# Shaping a nanobody against a DUF2283 protein

Our target was a DUF2283 domain-containing protein from Methanobrevibacter.

Target sequence: MKSKDKIFEVEYFYNESIDTLGIKVKRDFQYGQTVEMDEGILLDFDIDNVPTALELLNASEKLSVPKESFEKMHCFNMKVCVDKDSILMCAIFGFMIPNKDDEYELNYFIENNFDFVPTETELVIV

Starting nanobody, numbered sequentially along the chain: EVQLVESGGGLVKPGGSLRLSCAASGFTFSDYNMAWFRQAPGKEREFVSKISDGGRTSYADSVKGRFTISRDNAKNSLYLQMNSLRAEDTAVYYCARQEEAFIVAISIWGQGTLVTVSS

Here is the predicted structure of the unmutated complex.
């Protein structure tokens, strides 16, 4: 069954002491499972296998930005594409960093060994 | 006050087993998702396993099939059974209480217990 709502609003939290960025949908959900897209990149799905959260461990190093950047993240867009054989995640982050491009991109692809049905989901900061 | 106390770490040979425990107090344990994370010397903290309040489990690929997370809500305890241990499993293991949002960034952590896997 396809999701009828392909775009979800998110909110974010940054914990500087452990350098971890968490981004979660604003809606209520029942936790289903966590998929590790790469070391320290955790993608959560609800019981209906709809993406609900992204967690980046060691986030400042992964994005190559100062930790202070997370005080003002002005945009986020993540697309998660699940097909029969693969899970693809593309996330774009926008920070207020003077005299630099303000967009940072993470892309990950893994084999779909989770019996997820094909879907396309977008998580955004509004 | 909320406390998480890990125990059960120690020295073990490759291929061996250990069982870690995390005693929880100061909150209604059965209402929370719980997780194990680990950090090897000089490395980033990494995800090991997660168990929801309803008992759903998830594992990092590196431990899948070797580690088993469980909980006993009557004893306010979280467990990690570690089998077929390898040198790369050497780390300090942390118990974490996940908040309702399932975001590790706002989790409450224990002090950790050291596991050393060496010949």
């Amino acid at each position: 069954m396809k999701s009828k709502d392909k775009i979800f609003e998110v909110e974010y939290f940054y914990n500087e002491s452990i350098d971890t960025l968490g981004i979660k949908v604003k809606r209520d959900f029942q936790y289903g499972q966590t998929v590790e897209m790469d070391e320290g990149i955790l993608l959560d799905f609800d019981i209906d296998n709809v993406p609900t959260a992204l967690e980046l461990l060691n986030a400042s190093e992964k994005l190559s930005v100062p930790k202070e950047s997370f005080e003002k993240m002005h945009c986020f867009n993540m697309k998660v594409c699940v097909d029969k054989d693969s899970i693809l995640m593309c996330a774009i982050f926008g920070f207020m960093i003077p005299n630099k491009d303000d967009e940072y991109e993470l892309n990950y692809f893994i084999e779909n060994n989770f019996d997820f049905v094909p879907t396309e989901t977008e998580l955004v900061i509004v | 006050e909320v406390q998480l106390v890990e125990s059960g770490g120690g020295l073990v040979k490759p291929g061996g087993s250990l069982r870690l425990s995390c005693a929880a107090s100061g909150f209604t344990f059965s209402d929370y998702n719980m997780a194990w994370f680990r950090q090897a010397p000089g490395k980033e903290r990494e995800f090991v396993s997660k168990i929801s309040d309803g008992g759903r489990t998830s594992y990092a690929d590196s431990v899948k099939g070797r580690f088993t997370i469980s909980r006993d809500n009557a004893k306010n305890s979280l467990y990690l059974q570690m089998n077929s241990l390898r040198a790369e499993d050497t780390a300090v293991y942390y118990c974490a209480r996940q908040e309702e949002a399932f975001i590790v960034a706002i989790s409450i952590w224990g002090q950790g217990t050291l596991v050393t896997v060496s010949s």

Every structure and outcome here came from a computer prediction, and none from an experiment.

## CDR3 and the strands around target Glu55

We began with R56K, F102W and V104L in the binder. In this variant, predicted recognition of the target was poorer. Lys56 only grazed target Gly32 and Ile47, where arginine had rested, and Trp102 found no stable partner. Leu104 kept valine's contacts with target Glu55, but binder Ala105 lost its backbone hydrogen bond to that residue. The extra bulk apparently bought nothing, and the starting design remained our template, the best design so far.

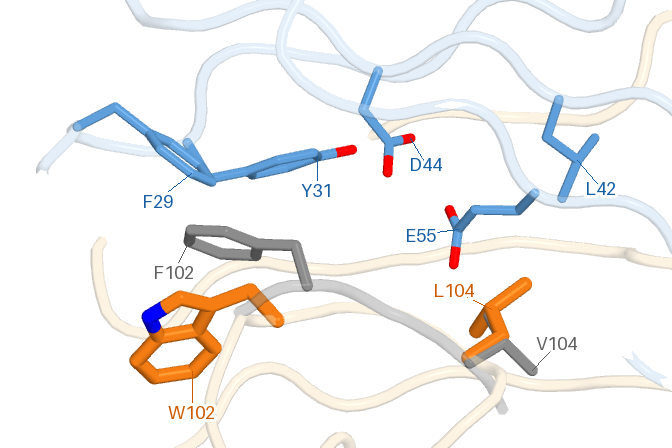
V104L and F102W are shown near target Phe29, Tyr31 and Glu55, with old side chains gray, new ones orange and target residues blue. In every panel, a dashed line is a polar contact in that particular model; the description keeps to bonds found in a majority of the models.

The second round paired R56S with I103D. Put simply, these were predicted to make the binder stick less tightly. Ser56 lost steady contact. Binder Ile103 had lain against target Gly22, Ile23, Lys24 and Glu55, whereas aspartate brought a negative charge close to Glu55, probably trading packing for repulsion.

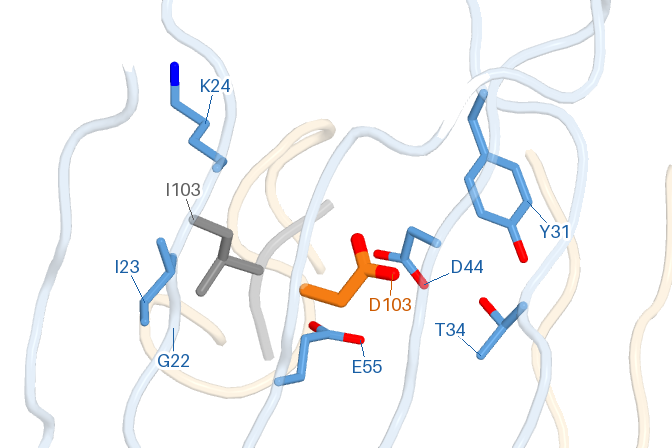
I103D is shown with target Gly22, Ile23, Lys24 and Glu55.

Next came K50Y and A105Y. With these, affinity was expected to fall sharply. The variant could not be placed reliably on the target, leaving only the old contacts as clues. Binder Lys50 had formed a salt bridge with target Asp44, which tyrosine could not replace, and Ala105 had sat against target Thr20, where a ring may not have fitted.

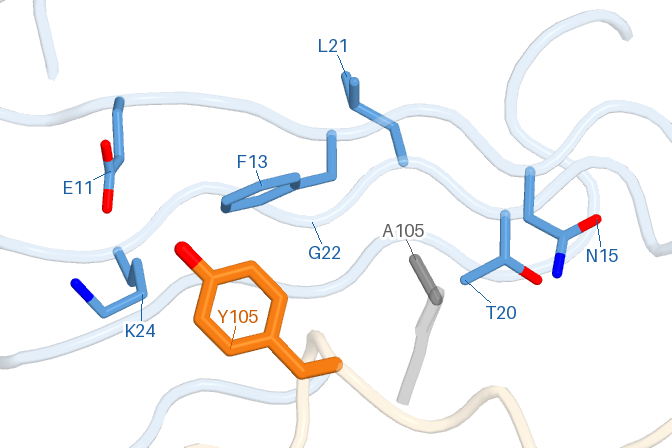
A105Y is overlaid on the template's pose, near target Phe13, Asn15 and Thr20.

Round four tried F102L and V104A. Think of this pair as a predicted upgrade to binding. Phe102 had merely brushed target Glu55, but Leu102 settled against target Phe13, Gly22, Lys24 and Glu55. Ala104 met target Phe13 and Thr20, and its backbone hydrogen-bonded to Asn15 as well as Glu55. The binder also shifted, taking its Glu46 away from the like charge of target Glu39. Smaller side chains may have let the loop seat more closely, and this variant became the template.

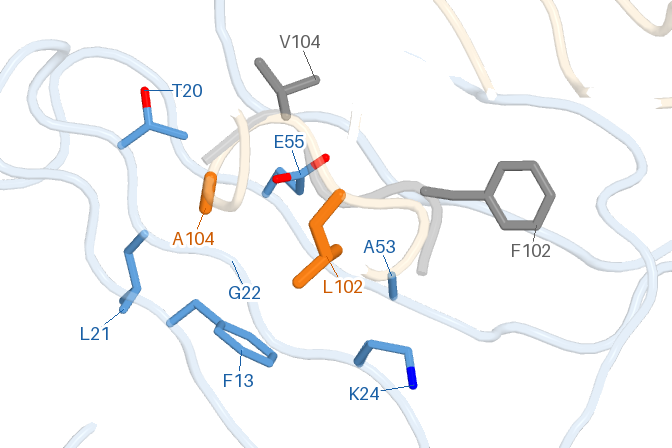
V104A and F102L are shown among target Phe13, Thr20, Lys24 and Glu55.

## CDR2 and the middle of CDR3

Round five brought R56F and I103W. Relative to the new template, this variant probably bound far worse. Arg56 had leaned on target Tyr31, Gly32 and Ile47 and hydrogen-bonded to the Gly32 backbone. Phenylalanine, with no side-chain donor, hardly reached that patch. Trp103 kept the backbone bond to target Glu55 but lost isoleucine's packing there.

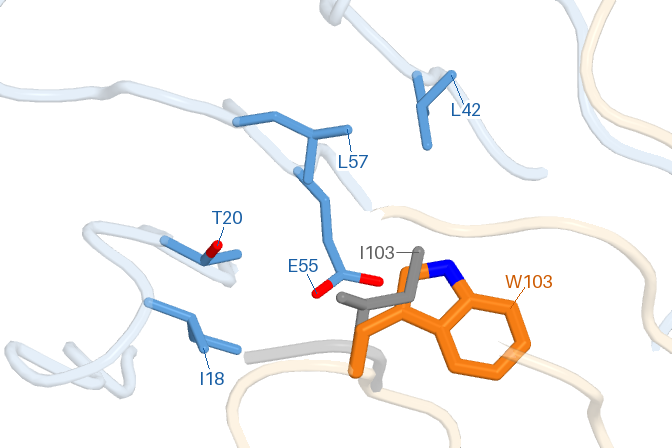
I103W is shown beside target Thr20, Glu55 and Leu57.

Then came R56S, A101G and A105L. Against this target, the variant was modelled as a better binder than the template. Ser56 preserved the hydrogen bond to target Gly32, and Gly101, like alanine, made only glancing contact. Leu105 reached target Phe13, where Ala105 had lacked a steady partner, and binder Lys64 gained a salt bridge to target Glu36. Leucine against an aromatic ring was a plausible benefit, though no mutation was tested alone. All three were carried forward.

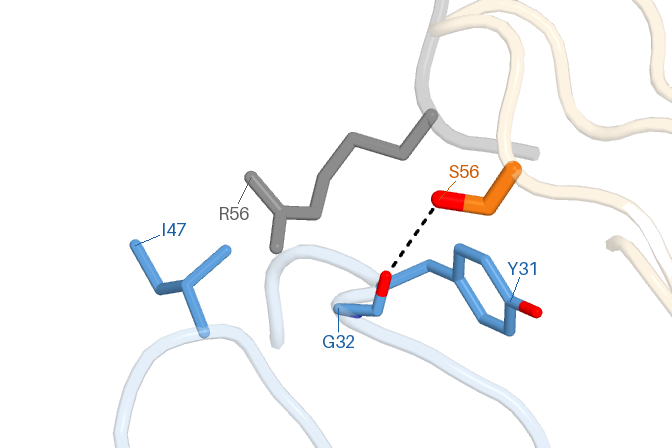
R56S is shown with target Tyr31, Gly32 and Ile47.

Round seven made two reversions, L102F and L105A. In this variant, computed recognition of the target was poorer. Both leucines had touched target Phe13. Phe102 lay along target Gly22, Ile23, Lys24 and Glu55 instead, and Ala105 held on to nothing. Uncovering Phe13 may have been costly, as may losing the salt bridge from binder Lys64.

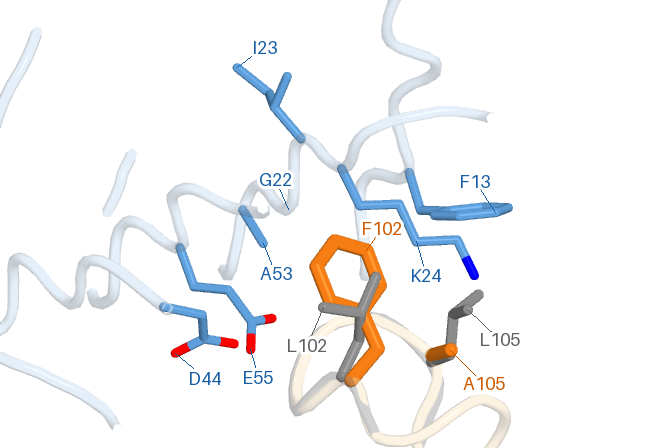
L102F and L105A are shown near target Phe13, Gly22, Lys24 and Glu55.

Round eight combined S52T and A104L. Simply put, the binder was predicted to stick far less tightly. No trustworthy arrangement of the complex emerged. In the template, Ser52 had rested on target Tyr31, while Ala104 had nestled against target Phe13 and Thr20. Leucine may have crowded that spot and disturbed the backbone bonds, but threonine could have shared the blame.

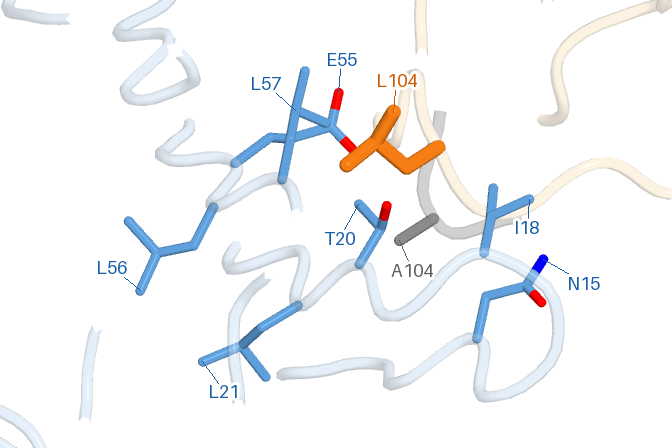
A104L is overlaid on the template's pose, near target Asn15, Thr20 and Glu55.

## Around target Lys24 and Phe29

Round nine shortened two side chains with E100D and I106V. With this pair, affinity was expected to increase. Glu100 had formed a salt bridge with target Lys24 but also sat near the negative charge of target Glu11. Asp100 gave up a backbone bond to Lys24, kept the bridge, left Glu11 behind and fitted against Lys24 and Phe29. That may have outweighed the backbone bond to target Asn15 lost at binder position 106. Both mutations entered the template.

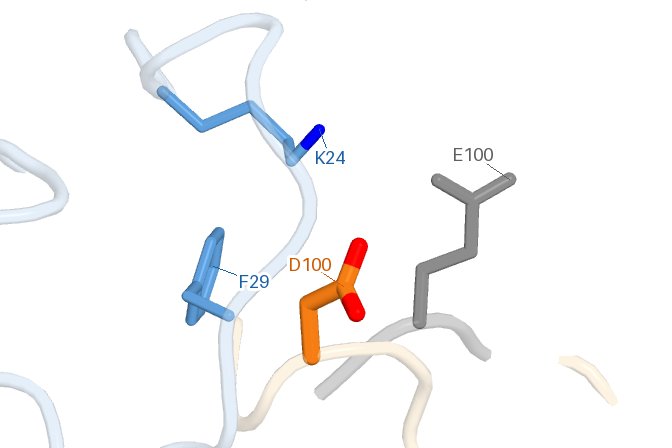
E100D is shown beside target Lys24 and Phe29.

D100K, G101I and L105Y followed. Think of these as a large downgrade to predicted binding. The binder shifted, and although Ile101 reached target Phe29 and Tyr31, neither Lys100 nor Tyr105 made lasting contact. Reversing the charge removed the pairing with target Lys24, and leucine's hold on target Phe13 went too.

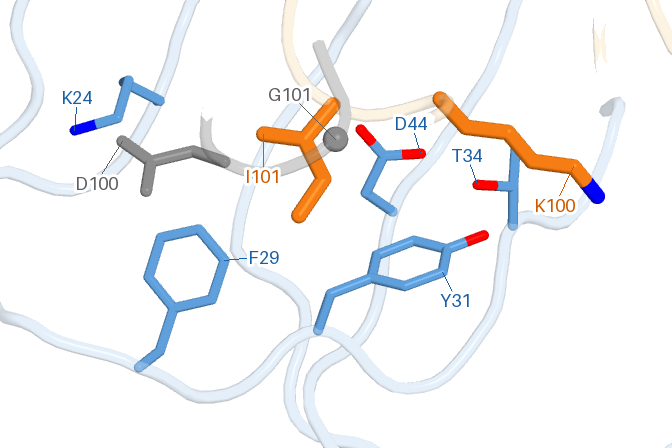
G101I and D100K are shown with target Lys24, Phe29 and Tyr31.

Round eleven tried S52G and D100I. Compared with the template, this variant probably bound much worse. Gly52 scarcely met target Tyr31, on which serine had rested. Ile100 still touched target Lys24 but lost the salt bridge and the Phe29 contact, suggesting that a greasy side chain was a poor substitute for the acid.

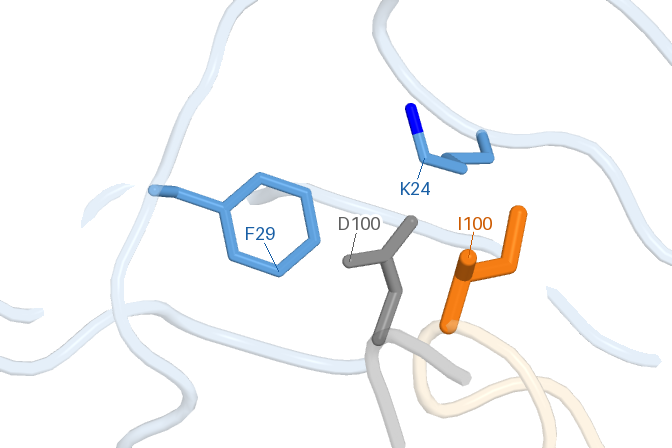
D100I is shown next to target Lys24 and Phe29.

## Across the sheet, from target Phe13 to Thr34

Round twelve restored starting residues with S56R, A104V and L105A. For this target, the result was modelled as a far worse binder than the template. Arg56 regained target Tyr31, and Val104 touched more of the target than alanine had. Yet Val104 lost the backbone bond to target Asn15, Ala105 let go of target Phe13, and binder Asp100 lost its salt bridge. Broader contact apparently could not repay those losses.

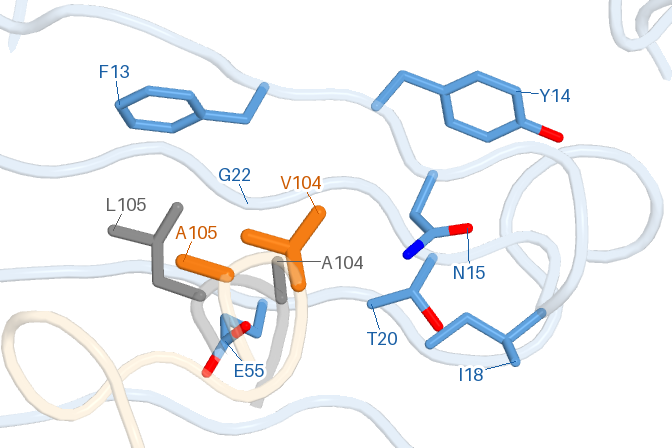
A104V and L105A are shown among target Phe13, Asn15, Thr20 and Glu55.

Next were S56Y and L102Q. In this variant, predicted recognition was poorer. Tyr56 went beyond serine's light touch, meeting target Tyr31 and Gln33 and hydrogen-bonding to the Thr34 backbone. Gln102 kept leucine's target neighbours, Lys24, Ala53 and Glu55, so these contacts did not explain the drop. Partly burying a polar amide may have hurt, as may the packing lost at binder Lys50, Asp100 and Ile103.

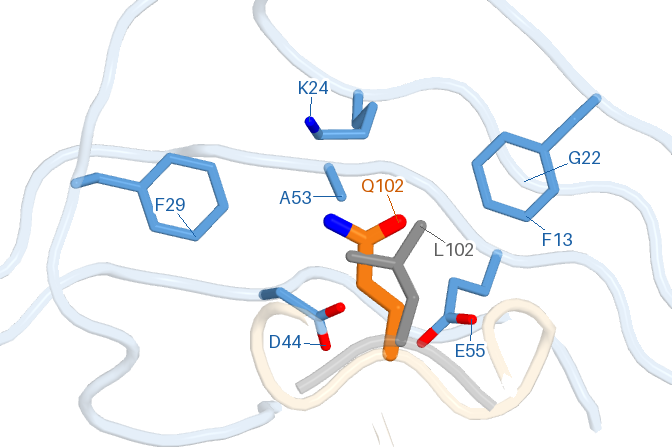
L102Q is shown with target Lys24, Ala53 and Glu55.

Round fourteen paired S52Y with S56N. In plain terms, the binder was expected to stick much less tightly. Tyr52 met target Tyr31 as serine had, and Asn56 gained Tyr31 and a hydrogen bond to the target's Gly32 backbone. The cost seemed to lie elsewhere: binder Lys50 lost its grip on target Thr34, and Asp100 its salt bridge to target Lys24.

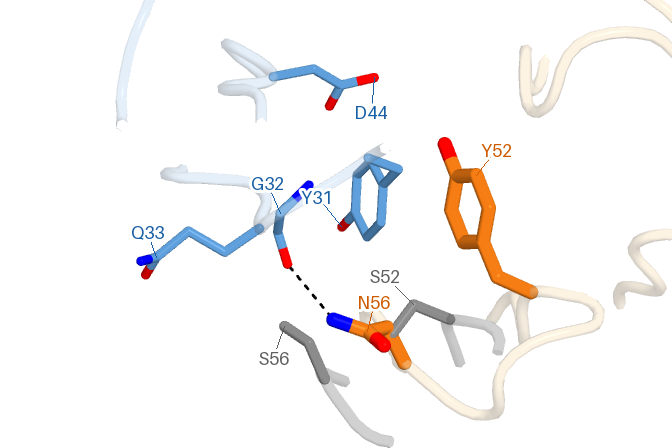
S52Y and S56N are shown near target Tyr31, Gly32 and Gln33.

Round fifteen brought G101V and L102M. This variant was computed to be a far worse binder than the template. Val101 pressed on target Tyr31, which glycine had only skimmed, while Met102 exchanged leucine's contact with target Ala53 for Gly22 and Ile23. Binder Lys50, Ser52 and Asp100 all lost packing, so the new side chains may have unsettled both loops.

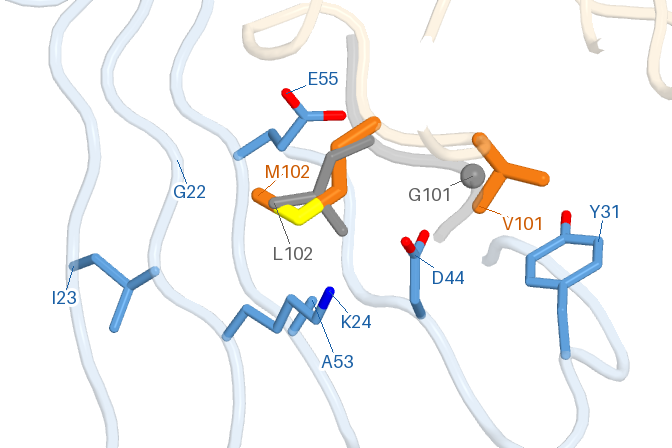
L102M and G101V are shown with target Gly22, Lys24, Tyr31 and Ala53.

## The whole interface

The best design was the template from round nine, carrying R56S, E100D, A101G, F102L, V104A, A105L and I106V. It was predicted to bind far better than the start, through a confidently modelled interface.

Final sequence: EVQLVESGGGLVKPGGSLRLSCAASGFTFSDYNMAWFRQAPGKEREFVSKISDGGSTSYADSVKGRFTISRDNAKNSLYLQMNSLRAEDTAVYYCARQEDGLIALVSIWGQGTLVTVSS

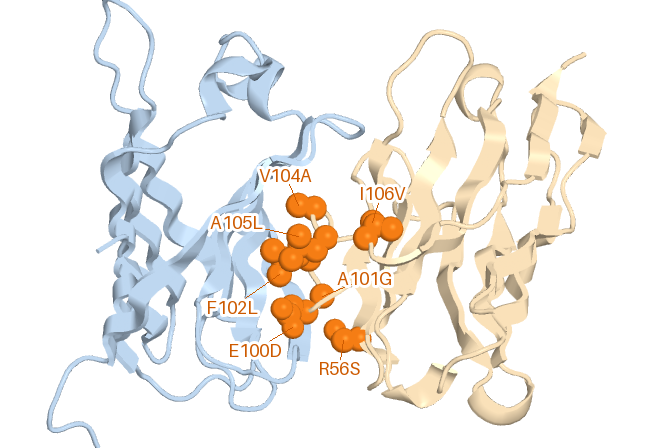
The final complex is shown with the target pale blue, the binder pale orange and side chains that differ from the start as orange spheres.

So what did this target want? Mutations always came in groups, so each preference was an inference. In CDR3, the predictions favored a short acid at 100 for target Lys24, glycine at 101, and aliphatic side chains along the target's sheet: Leu102 by target Ala53, Ile103 by target Thr20 and Leu57, and Leu105 on target Phe13. They favored a small Ala104, its backbone bonded to target Asn15 and Glu55.

In CDR2, they favored keeping Lys50 for target Asp44 and Thr34, and Ser52 against target Tyr31, while serine sufficed at 56. They argued against removing either loop's salt bridge, placing an acid beside target Glu55, enlarging binder position 104, or putting aromatic rings at 102, 103 or 105.